# Editing a nanobody against a DUF488 protein

The surface this nanobody covers is part helix, part loop. The helix offers aromatic and aliphatic side chains alongside charged ones, while the surrounding loops add basic residues, a tyrosine and exposed backbone. It belongs to a DUF488 domain-containing protein from Deltaproteobacteria bacterium ADurb.BinA179.

Target sequence: MPSVTATQSPIITAPLSASRHVRCDQKWLITRQGIESKELIWVPALAPSERLFKRYLGEWKGRDVEKYWPIYVEFFEEELKTKEKLDALRELWHLSSSGISVGLFCYCSSPLHCHRSLIGNFLKNHGATITEYRNLSMMMRHFQ

Starting nanobody: EVQLVESGGGLVQAGGSLRLSCVASGITIEDNFLAWYRQPPGNERDWVATIVGRNPDYADSVKGRFTVSRDNAKNTLYLQMNSLEPEDTATYYCWDYQEDIWGQGTLVTVSS

Predicted starting complex, target first:
Amino acid sequence: MPSVTATQSPIITAPLSASRHVRCDQKWLITRQGIESKELIWVPALAPSERLFKRYLGEWKGRDVEKYWPIYVEFFEEELKTKEKLDALRELWHLSSSGISVGLFCYCSSPLHCHRSLIGNFLKNHGATITEYRNLSMMMRHFQ
Amino acid sequence: EVQLVESGGGLVQAGGSLRLSCVASGITIEDNFLAWYRQPPGNERDWVATIVGRNPDYADSVKGRFTVSRDNAKNTLYLQMNSLEPEDTATYYCWDYQEDIWGQGTLVTVSS
């Protein structure tokens, strides 16, 4: 009997607007504020904390992104070390290793300044296969 | 082209009310994360309110006086502003988090 070790199934990051087009076994909404949906699993554990998100909205958004983005990244990467987030990341890894593909969705259309990309980078640095969902319209925005 | 266009600003006496509108085109705002910001003269843009789905949230300075809502059929975001104070004087902007797009703003002036 051949022994089959499952390769890690891809983890796909994408904007919520693309969720109907992303083909995967589970669709996780990784936002602080969720919506009701039969298709999306709301996973606020992988969103910025309420404190960080409120700080982003109140202190940083509307200001110079070049100044605040490195600060946001530093805080969010520290949050990735919390038990809550590590537990969610381990569940995600387990699903992927078991042959289940998972899409991670947040509100931003662009991955450029979005926590989904920070999560993706973290997982990629630990050996995960991460792909940001792309279509022609989104690709054009990235190259502009 | 994606656009957000604010309207409804104007001059109002303290204690008065105004309703701001933000009409979106080029996108459908259903289920979008939307916000109102305001920029007082000579100052930075400050967060006022957000709404996603049925979940609004507000800055402390406007809680109880302002209400954000949306009408998906009209593709329009609203800000109902009651009990206005001179400190509410600002240009008000709507913002779509998904596309990171701002409107041009609408000026609200609250006189004593």

All structures and binding effects here are computed, not measured in a laboratory. Numbering is sequential along each chain and follows no antibody scheme. Each mutant is compared with its parent, the best design up to that point.

## P56T

What happens when threonine replaces a proline in the binder's CDR2? Predicted affinity rises, and P56T becomes part of the parent. Neither residue keeps a steady contact with the target, so direct contacts do not explain the gain. Proline restricts the backbone, and its removal may let the loop settle differently.

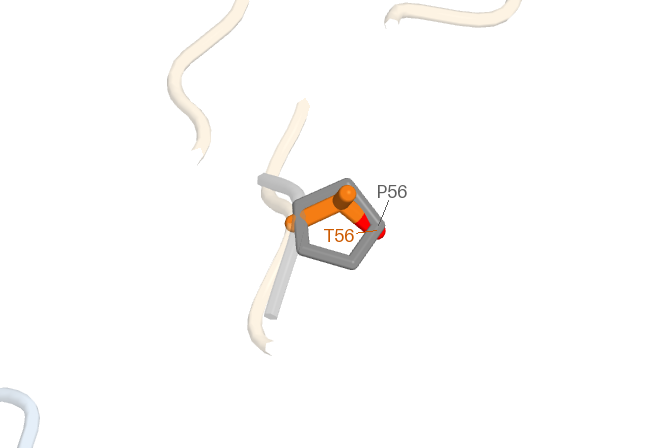
P56T, with the old side chain gray and the new one orange; target residues, blue in other close-ups, are too distant to appear. Each close-up shows one of several predicted models, with close polar atoms joined by dashes; only those that persist from model to model count as bonds in the text.

## T50I

Does isoleucine suit CDR2 position 50? T50I scores below the parent. Both side chains rest against target L57, but the mutant loses a hydrogen bond from binder N55 to the backbone of target G34. Binder D57 also moves away from the like-charged target E50, suggesting that the extra bulk shifts CDR2.

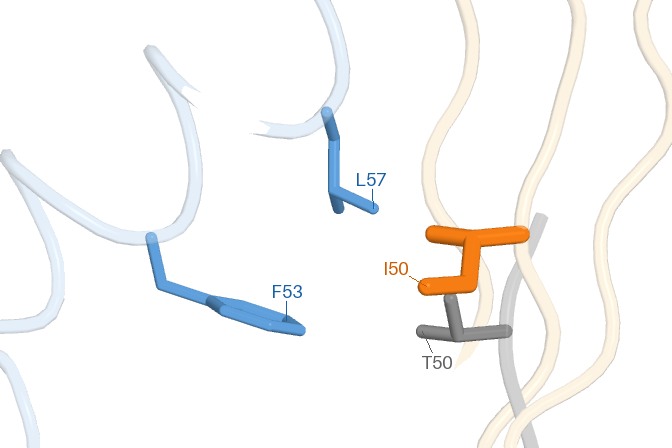
T50I beside target F53 and L57.

## T50P

How about proline at the same position? Predicted binding is far weaker with T50P. Threonine touches target L57, whereas the mutant cannot be placed reliably on the target. Proline lacks a backbone amide hydrogen and may distort the strand.

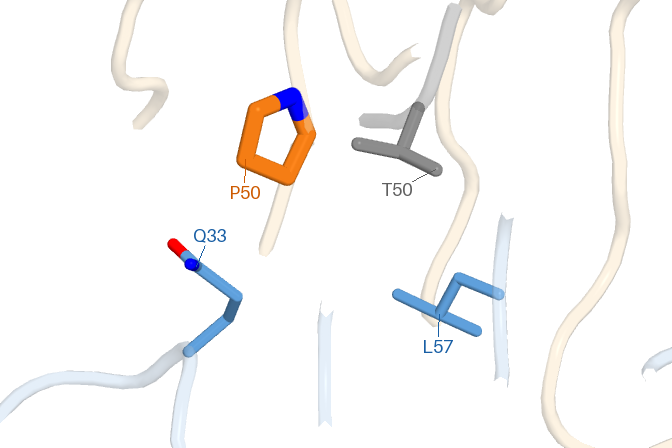
T50P with target Q33 and L57.

## E99N

Can a shorter, neutral side chain stand in for glutamate in CDR3? E99N is expected to reduce affinity. Glutamate forms a hydrogen bond with target S109, which asparagine only grazes. Asparagine can make such bonds too, but probably lacks the reach here.

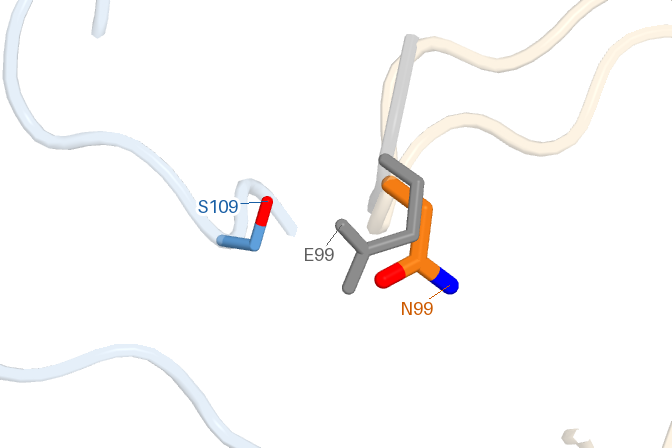
E99N near target S109.

## V52I

What does one more carbon do at CDR2 position 52? With V52I, predicted affinity falls. Valine meets both Q33 and Y107 of the target, while isoleucine keeps only Q33. Binder W95 gains contact with target L57, but binder N55 loses its bond to target G34, and binder D57 parts from target E50. The resemblance to T50I suggests that CDR2 has little room to spare.

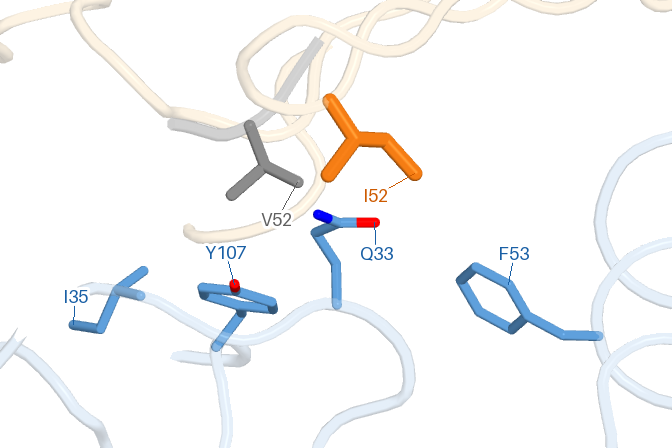
V52I among target Q33, I35, F53 and Y107.

## Y97F

What follows from removing a tyrosine hydroxyl in CDR3? Y97F scores far below the parent. The tyrosine nestles among target F53, Y56, Y107 and C108, and with phenylalanine no dependable binding arrangement emerges. A polar tip may matter here, although the contacts identify no hydrogen-bond partner for it.

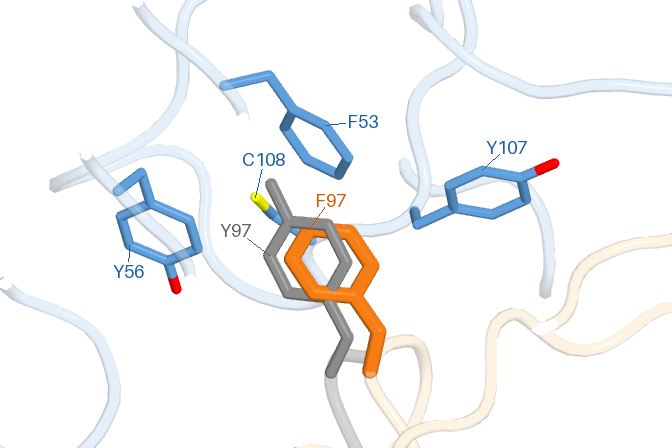
Y97F with target F53, Y56, Y107 and C108.

## Q98T

How does threonine fare next door in CDR3? Predicted binding is weaker for Q98T. Like glutamine, it lies against target Y107 and pairs backbone to backbone with target S109. It even adds a backbone hydrogen bond to that serine, and binder D57 no longer sits close to target E50. These contacts leave the decline unexplained.

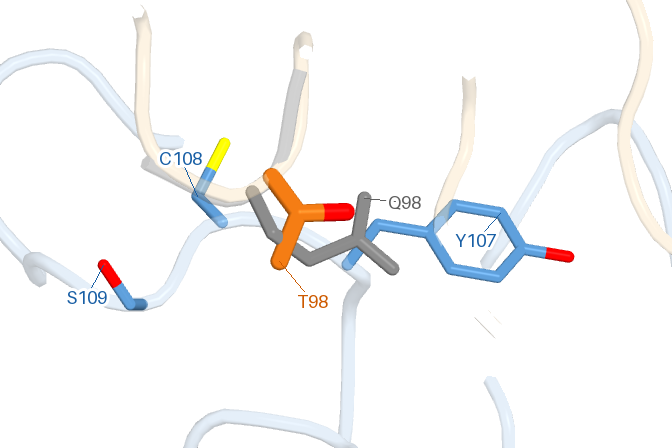
Q98T alongside target Y107, C108 and S109.

## D100E

What if CDR3 position 100 keeps its charge but grows longer? Predicted affinity falls sharply with D100E. Aspartate forms a salt bridge with target K61, while the mutant's placement is uncertain. Since both residues are acidic, side-chain length and geometry probably matter.

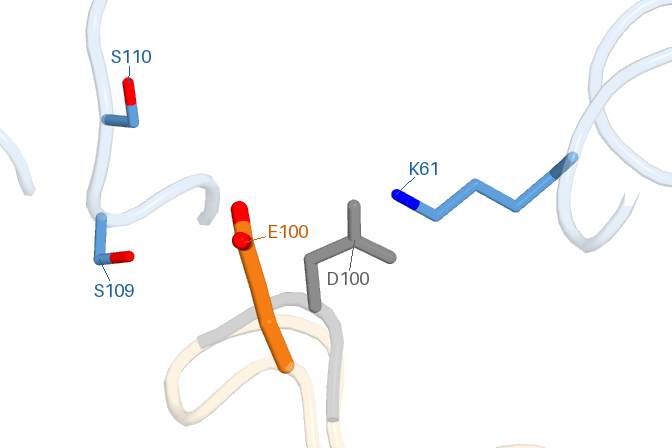
D100E with target K61, S109 and S110.

## E99L

Would a hydrophobic residue serve at binder position 99? E99L scores below the parent. Leucine's side chain cannot reproduce glutamate's hydrogen bond to target S109 and merely brushes that residue. Together with E99N, this suggests the bond is worth keeping.

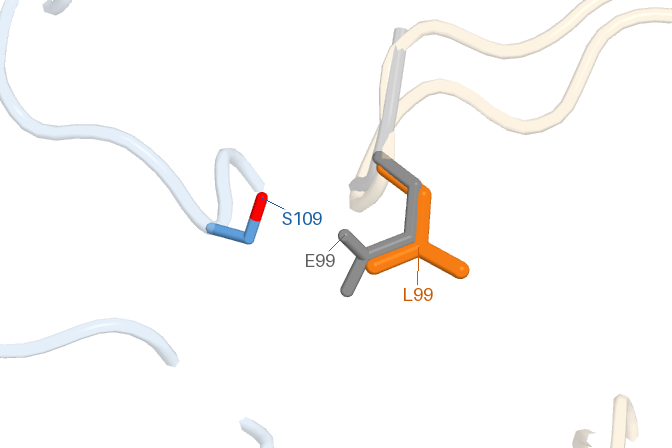
E99L next to target S109.

## Q98N

What comes of shortening the amide at binder position 98? Q98N is expected to enhance affinity, and it joins P56T in the parent. Asparagine retains the contact with target Y107 and the backbone pairing with target S109, adding another backbone hydrogen bond to the serine. Elsewhere, binder W95 now reaches target L57.

Neither addition guarantees a gain, since Q98T has the first and V52I the second. A compact amide may simply fit this loop better than a longer amide or a branched alcohol.

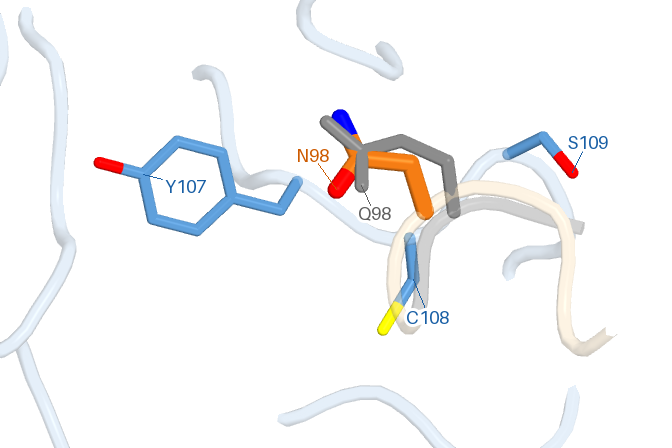
Q98N beside target Y107, C108 and S109.

## Y97R

Can arginine take the place of the aromatic ring at binder position 97? Predicted binding is stronger, so Y97R is carried forward. Arginine keeps the tyrosine's contacts with target F53 and C108 but gives up Y56 and Y107, and binder W95 loses target L57.

Contacts alone do not account for the improvement. Arginine and tyrosine both pair a nonpolar stretch with a polar end, which phenylalanine lacks, and that combination may be what the site prefers.

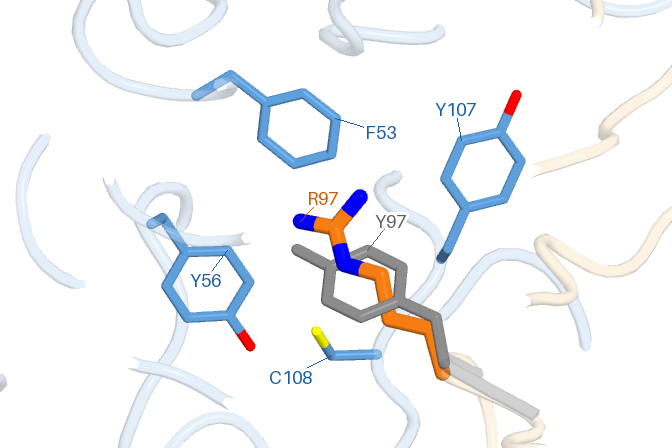
Y97R among target F53, Y56, Y107 and C108.

## D100Y

How does a large aromatic residue do at binder position 100? D100Y is expected to reduce affinity greatly, and the mutant has no trustworthy bound position. Tyrosine removes the charge that pairs with target K61 and adds bulk. Taken with D100E, this points to a preference for a short acidic side chain.

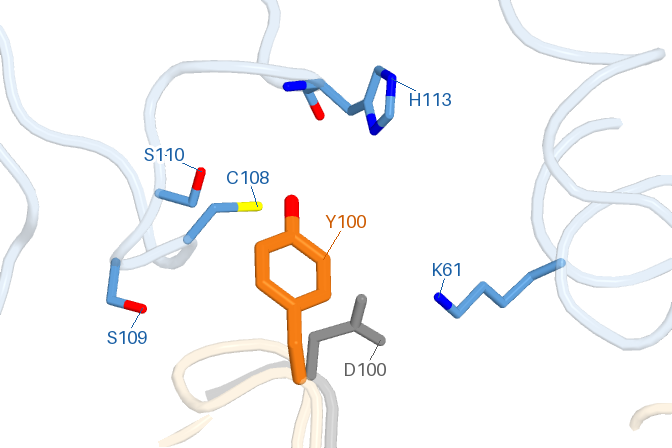
D100Y laid onto the parent's pose, with target K61, C108, S109, S110 and H113.

## W95F

What does a smaller ring do at the base of CDR3? W95F scores far below the parent. Tryptophan spans target Y56 and K61, but phenylalanine reaches only K61. The broader ring probably fills space that the smaller one leaves open.

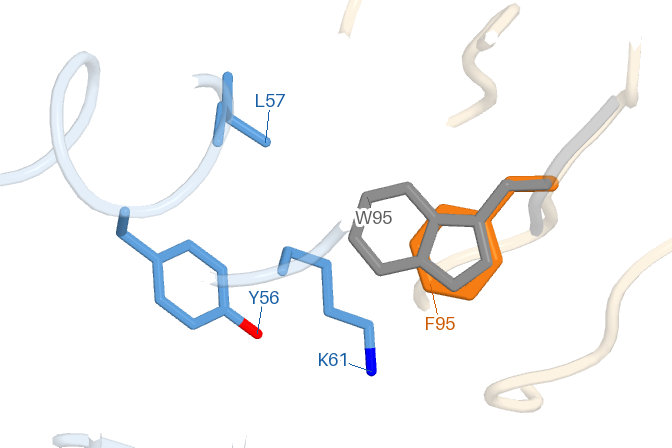
W95F with target Y56, L57 and K61.

## N98L

Can leucine substitute for the similarly sized asparagine at binder position 98? Predicted affinity falls steeply with N98L. In the current parent, asparagine both touches target Y107 and hydrogen-bonds to its backbone. Leucine loses both interactions and meets target S17 instead, though the backbone bonds to target S109 survive.

Binder N55 also loses its bond to target G34, and binder D57 draws away from target E50. The amide may help seat the nanobody as a whole.

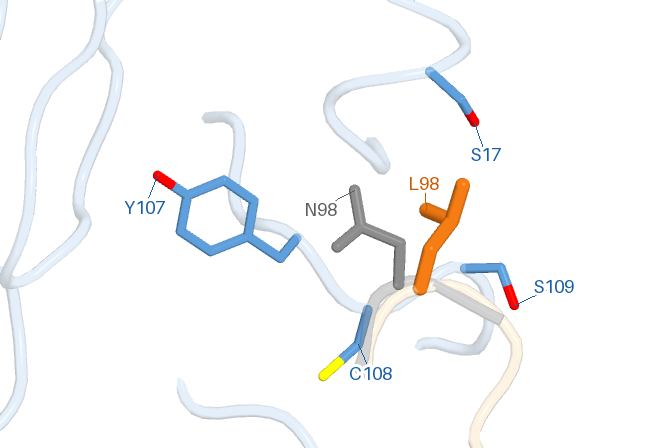
N98L with target S17, Y107, C108 and S109.

## D31V

Does trading charge for a hydrophobic side chain matter in CDR1? Predicted affinity is essentially unchanged by D31V, and the parent stays. Aspartate and valine both lean against target I35, so this contact appears indifferent to the replacement.

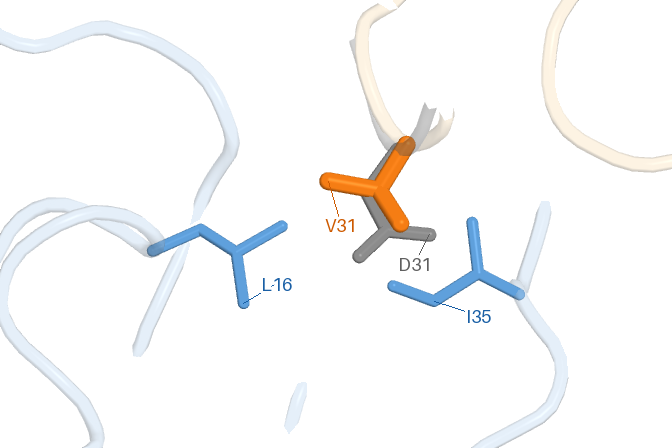
D31V near target L16 and I35.

## P56T, Y97R and Q98N together

The best design carries these three replacements, and its predicted binding is far stronger than that of the starting nanobody, with a confidently modelled interface.

Final sequence: EVQLVESGGGLVQAGGSLRLSCVASGITIEDNFLAWYRQPPGNERDWVATIVGRNTDYADSVKGRFTVSRDNAKNTLYLQMNSLEPEDTATYYCWDRNEDIWGQGTLVTVSS

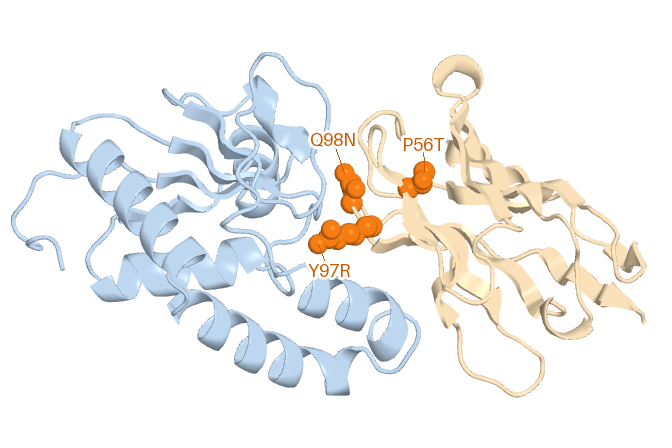
The final complex, with the target pale blue, the binder pale orange and the side chains from P56T, Y97R and Q98N as orange spheres.

## What this target wants from a binder

In CDR3, the predictions favor a broad aromatic at 95 against target Y56 and K61, and a long, polar-tipped residue at 97, preferably arginine, against target F53 and C108. They favor a short amide at 98 beside target Y107 and S109, glutamate at 99, and aspartate at 100 to pair with target K61.

In CDR2, they favor modest side chains: threonine at 50 against target L57, and valine at 52 against target Q33 and Y107. Threonine is preferred over proline at 56, away from direct contact.

Untested binder residues also carry the modelled interface. F33 and W47 cover target L57, Y37 and W102 meet target K61, and N55 bonds to the backbone of target G34. Binder D46 and D57 form salt bridges with target R63 and K54, respectively.

The predictions argue against isoleucine at binder position 50 or 52, threonine at 98, and asparagine or leucine at 99. They most strongly disfavor proline at 50, phenylalanine at 95 or 97, leucine at 98, and glutamate or tyrosine at 100.